Q: A glutamine on one of the target's helices lies within reach of all three binding loops of a nanobody. The target is a DUF2789 domain-containing protein from Alteromonadaceae, or possibly one domain of it.

The target's sequence is: MENYHTTMGDLFEQLGLGGEERDILAFIDEHKGLRQGVHIEDAEFWTKSQAGFIKNALLEDAEWAELIDQLNTRIR

The starting nanobody is: QVQLVESGGGSVQAGGSLRLSCAASGRSISLYSMAWFRQAPGKERENVAVINGIGARTYYAESVKGRFTISRDNAKNTVYLQMNSLKPEDTAVYYCAAFRGRFGLIDNPDNVDYWGQGTQVTVSS

The two are predicted to dock like this:
Amino acid sequence: MENYHTTMGDLFEQLGLGGEERDILAFIDEHKGLRQGVHIEDAEFWTKSQAGFIKNALLEDAEWAELIDQLNTRIR
Amino acid sequence: QVQLVESGGGSVQAGGSLRLSCAASGRSISLYSMAWFRQAPGKERENVAVINGIGARTYYAESVKGRFTISRDNAKNTVYLQMNSLKPEDTAVYYCAAFRGRFGLIDNPDNVDYWGQGTQVTVSS
């Protein structure tokens, strides 16, 4: 039986954002330019709940952390 | 590992209300979407409500829309199902579930990461 694997769309839906490819691209375009000295969990554009999710995911969940690292690369 | 324990089930007359709770332990459920499923005797298990990790998005089966409300309290690591205007056809074992994928994927229960043990709800006419 094949296991489900987590996608960027899944991450965005957990954050209460649109999870379609166009939504992901629009988010990245809107927020592109995050400075190298700012950790992604500390970015100003997150709500408190979103930042909390990002922080906990980086500490506790390798699948979410991998996707967050991909987002981090794309948004700078 | 996440352990899920449902409570709040019981018997109620039609038109009544019940509130189900699902207490999670082992790790935070804030990183998971949560759902309630139910299984009536002789029927397949069906999804009735879903809520995403941060609590901003919900989904309800048409048969319960307007009557049931899912909510979560991530600080208490708990998910709730408020069931109002109960009908005899709502009689079932109700299960709490945790998953990380998209809402539509859990129509196949094999895509659920963790299940609770279930709590019985009986609605008499």

Numbering runs sequentially along each chain, without an antibody scheme. How do the two meet?

A: Structures and outcomes here are all computed, so every verdict on binding is a prediction and none is a measurement. That glutamine, Q14, hydrogen bonds with the binder's S33 in CDR1, N52, G53 and I54 in CDR2, and R100 in CDR3. The binder's L31 and I54 cover a largely hydrophobic patch around the target's F53. Each design is made from the best so far, the incumbent, and compared with it.

Q: What does R102Y do in the binder's CDR3?

A: Predicted binding is unchanged. Arginine and tyrosine both hydrogen bond to the target's D10 through their backbone, which may explain why the side chain matters little. The incumbent keeps R102.

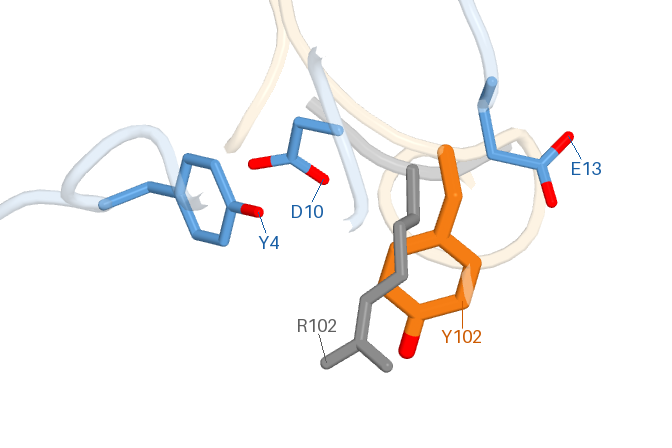
R102Y near the target's Y4, D10 and E13, with the old side chain gray, the new one orange and target residues blue. Dashes in these pictures mark polar contacts in a single prediction; the discussion ignores those that don't recur across predictions.

Q: And G101I, next door?

A: It ranks about level. Glycine only grazes the target's Y4 and D10, whereas isoleucine rests against Y4, and the binder's R102 gains a salt bridge to D10. A side chain evidently fits, but these contacts bring no net gain, and G101 stays.

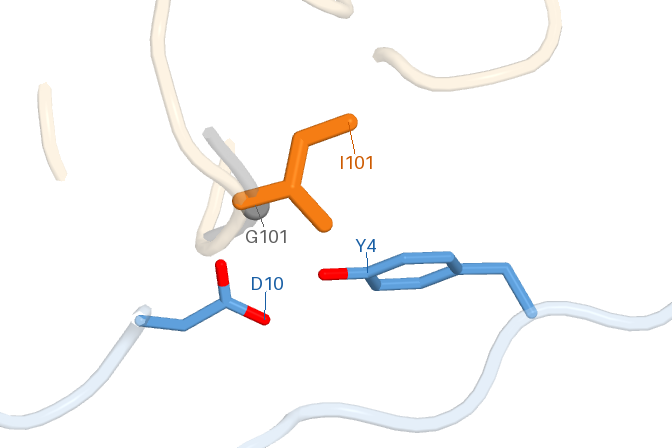
G101I with the target's Y4 and D10.

Q: How does D110F fare, later in CDR3?

A: It neither outperforms nor underperforms in silico. Aspartate lies against the target's M1, while phenylalanine finds no lasting partner. Elsewhere, the binder's F103 gains a backbone hydrogen bond to the target's E13. The replacement is not kept.

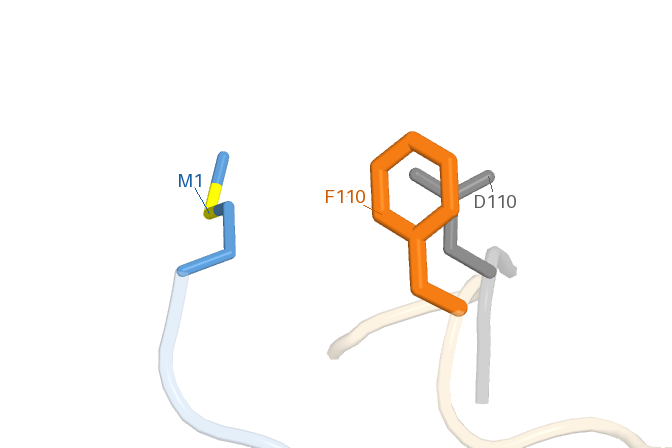
D110F with the target's M1.

Q: What about S33L in CDR1?

A: It ranks lower, and serine stays. The serine hydrogen bonds to the target's Q14, which leucine's side chain cannot do. The variant has no reliable pose, so lost bonding and added bulk are only possible causes.

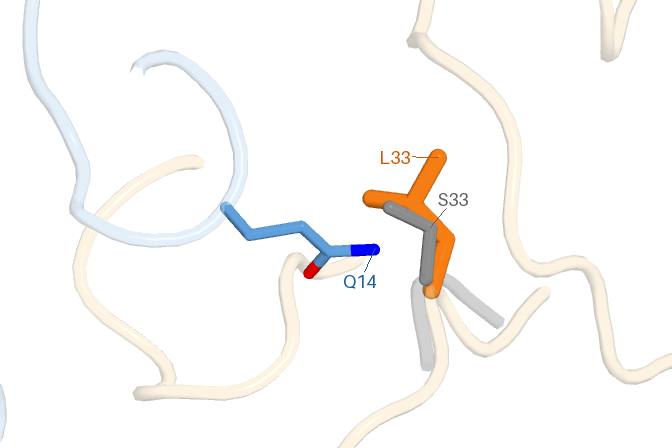
S33L with the target's Q14.

Q: What happens with R100V in CDR3?

A: Predicted binding is sharply reduced. Arginine forms salt bridges with the target's D61 and E63, lies against W64 and bonds to Q14 through its backbone. With valine, the complex cannot be modelled with confidence. A short, neutral side chain presumably cannot serve that acidic pair, and the design is dropped.

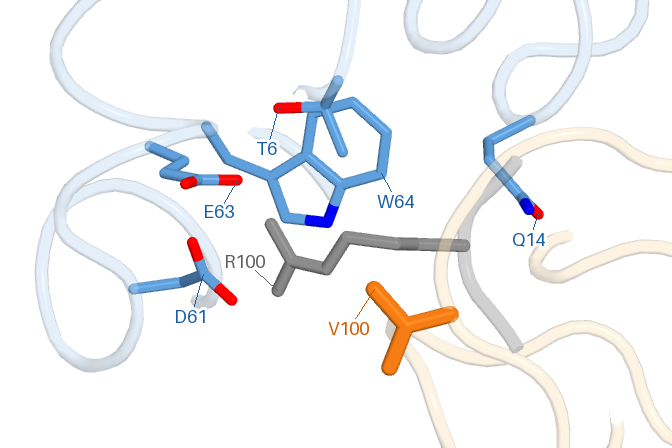
R100V with the target's T6, Q14, D61, E63 and W64.

Q: How does D110W compare?

A: The ranking hardly moves. Like phenylalanine, tryptophan loses the contact with the target's M1 and makes no steady new one, though the binder's R100 now touches the target's T6. The M1 contact seems dispensable. D110 remains.

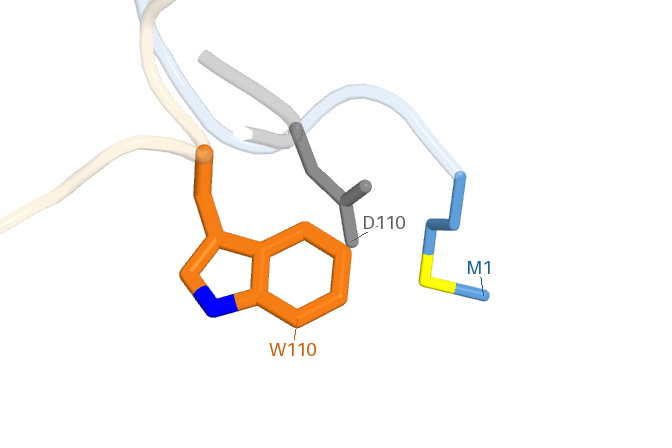
D110W with the target's M1.

Q: And S33Q?

A: This design underperforms in silico and is set aside. Serine's hydrogen bond to the target's Q14 gives way to an uncertain pose. Since polar glutamine and nonpolar leucine both rank lower, the position probably needs serine's small size, its precisely placed hydroxyl, or both.

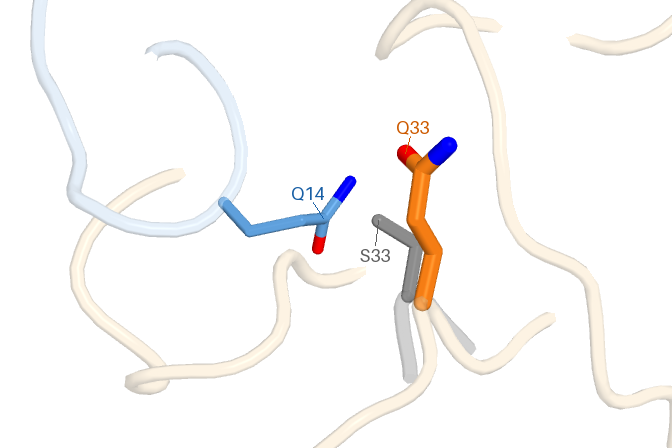
S33Q with the target's Q14.

Q: What comes of R100K?

A: It is predicted to strengthen binding and becomes the incumbent. Lysine retains the salt bridges to the target's D61 and E63, the packing on W64 and the backbone bond to Q14. Set beside valine, this suggests a need for a long, positive side chain. The contacts do not explain lysine's edge over arginine.

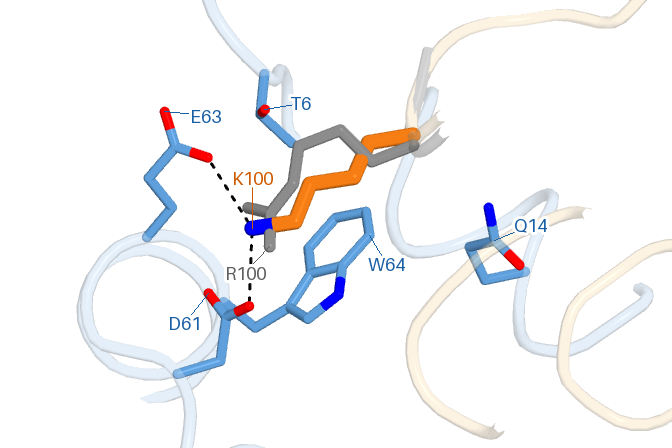
R100K with the target's T6, Q14, D61, E63 and W64.

Q: What about A56S in the binder's CDR2?

A: It ranks higher, so S56 joins K100 in the incumbent. Alanine has no persistent target contact, and serine merely brushes the target's G16. A hydroxyl may suit this exposed edge or influence the loop's shape, but so faint a contact explains little.

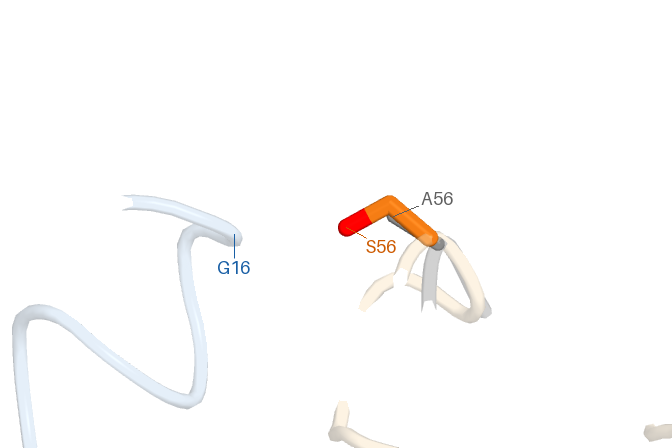
A56S with the target's G16.

Q: How does G53L do in the same loop?

A: It ranks far lower and is discarded. The binder's glycine hydrogen bonds through its backbone to the target's Q14, and with leucine no dependable pose emerges. That close approach may leave no room for a large side chain.

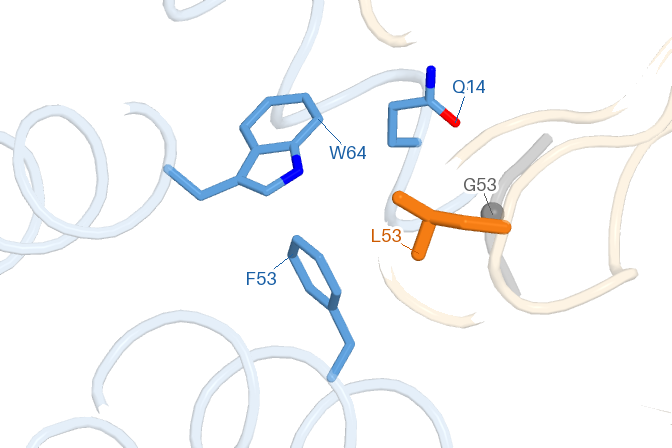
G53L with the target's Q14, F53 and W64.

Q: And G53K?

A: It too is predicted to weaken binding greatly. Glycine's bond to the target's Q14 again gives way to an unresolved pose. Two chemically different replacements with one outcome point to crowding, or to a backbone shape that favors glycine. G53 stays.

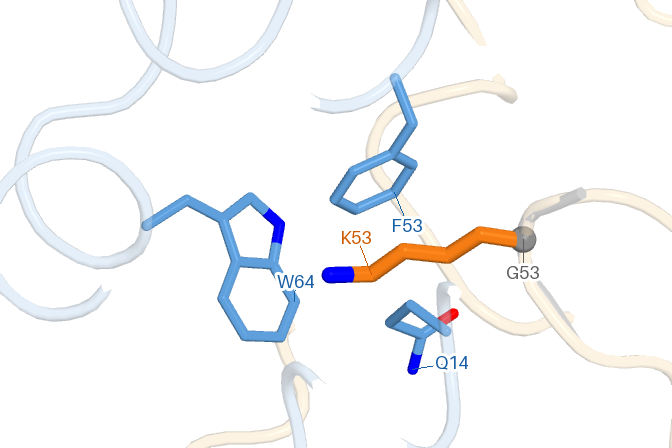
G53K laid onto the earlier design's pose, with the target's Q14, F53 and W64.

Q: What does F103A do in CDR3?

A: Predicted binding holds steady. Phenylalanine rests on the target's E13 and alanine loses that contact, while the binder's G101 gains a backbone hydrogen bond to Q14. Either the ring contributes little or the new bond compensates. The incumbent retains F103.

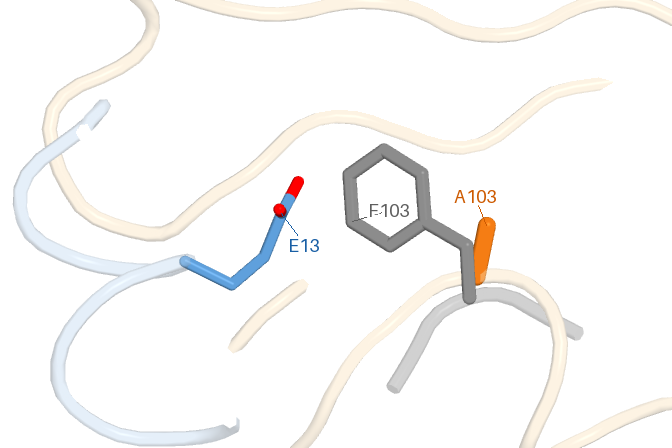
F103A with the target's E13.

Q: What is the outcome for G101K?

A: It outperforms the incumbent in silico and is carried forward with S56 and K100. Glycine only skims the target's Y4, D10 and Q14. Lysine packs against Y4, hydrogen bonds to the backbone of H5 and forms a salt bridge with D10. Isoleucine also reached Y4 without benefit, albeit in an earlier background, so the charged tip probably makes the difference.

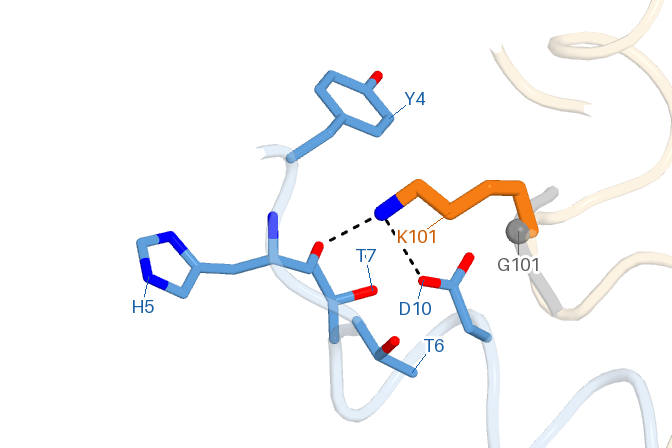
G101K with the target's Y4, H5, T6, T7 and D10.

Q: How does G53L fare with K101 in place?

A: Once more it ranks far lower and is dropped. Glycine still bonds to the target's Q14, and leucine again leaves the pose in doubt. The added CDR3 contacts apparently cannot offset the disturbance in CDR2.

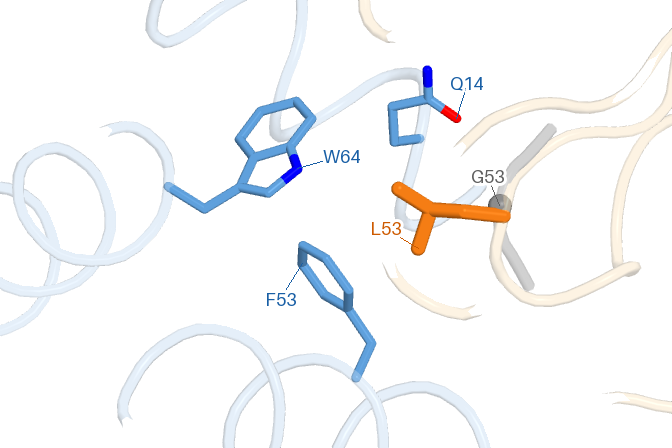
G53L with the target's Q14, F53 and W64.

Q: And N52D, beside it?

A: Predicted binding is reduced, so N52 stays. Asparagine hydrogen bonds to the backbone of the target's E13 and Q14 and packs against Q14. Aspartate keeps only the packing. The binder's G53 and F99 make new backbone bonds to Q14, but its F103 loses contact with E13. The likely cause is that aspartate cannot donate hydrogen bonds as the amide does, and brings negative charge to an acidic surface.

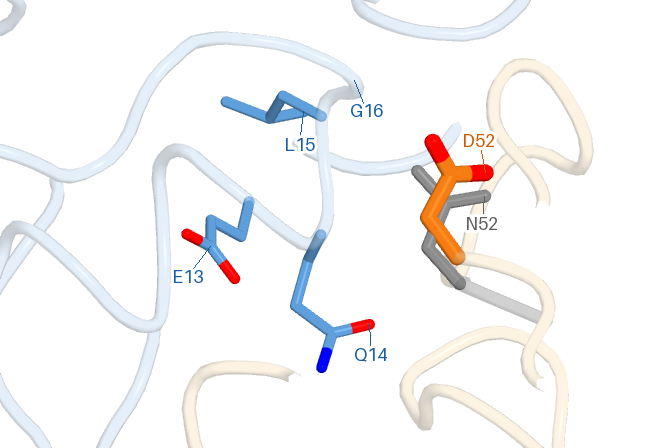
N52D with the target's E13, Q14, L15 and G16.

Q: What about S56T in CDR2?

A: The two designs rank alike. Threonine keeps a hydroxyl and, like serine, only just reaches the target's G16. The extra methyl appears to be tolerated without helping, and S56 is retained.

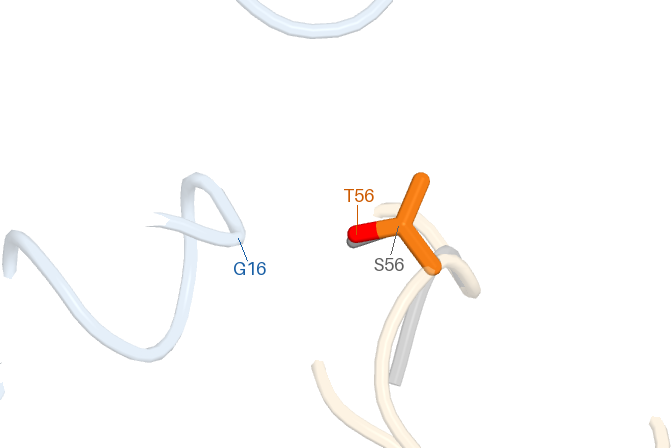
S56T with the target's G16.

Q: How does the binder's R57T compare?

A: Predicted binding is essentially the same. Arginine lies against the target's G16, whereas threonine makes only glancing contact. Neither length nor charge seems important here, and the incumbent keeps R57.

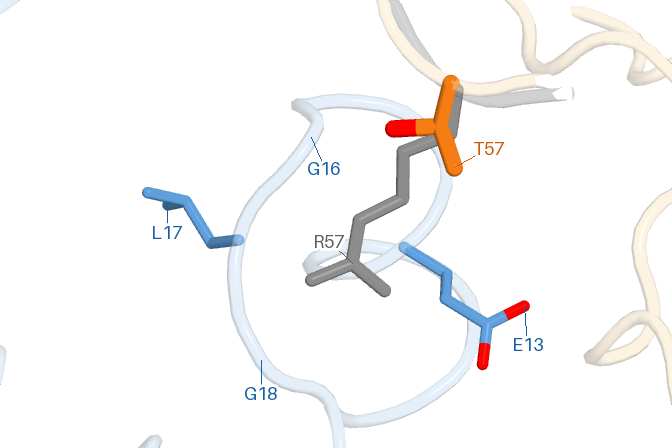
R57T with the target's E13, G16, L17 and G18.

Q: And L105A in CDR3?

A: It makes no real difference in silico. Neither leucine nor alanine holds a contact with the target, consistent with a position outside the interface. L105 stays.

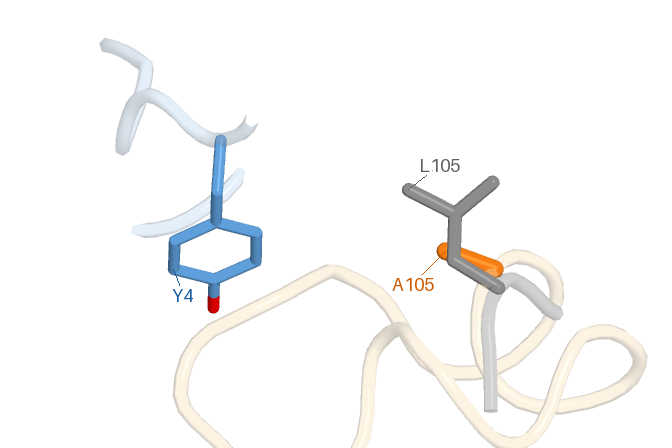
L105A with the target's Y4.

Q: Which design ranks best overall?

A: The one carrying A56S, R100K and G101K. It ranks far higher than the start, and its interface is predicted with confidence.

Its sequence is: QVQLVESGGGSVQAGGSLRLSCAASGRSISLYSMAWFRQAPGKERENVAVINGIGSRTYYAESVKGRFTISRDNAKNTVYLQMNSLKPEDTAVYYCAAFKKRFGLIDNPDNVDYWGQGTQVTVSS

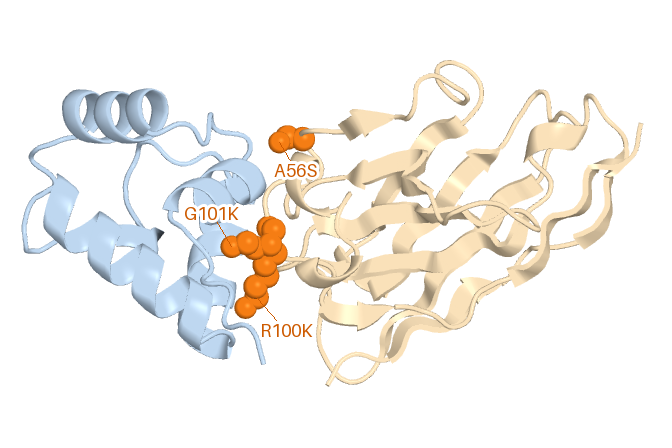
The final complex, with the target pale blue, the binder pale orange and the side chains that differ from the start as orange spheres.

Q: What does this target want from a binder?

A: The predictions favor a close ring of hydrogen bonds around the target's Q14. On the binder, that means a small hydroxyl at S33, an amide at N52 and no side chain at G53, supported by the backbones of I54 and K100.

They also favor long, positive side chains facing the target's acids. The binder's K100 pairs with D61 and E63 while lying on W64, and its K101 pairs with D10 while reaching Y4 and H5. The binder's L31 and I54 supply hydrophobic packing around the target's F53, though neither is tested by replacement. At binder position 56, serine ranks above alanine and threonine does about as well.

The binder's R57, R102, F103, L105 and D110 tolerate the replacements tried, without gain. What the predictions disfavor is bulk at binder positions 33 and 53, an acid at 52, and a short, neutral side chain at 100.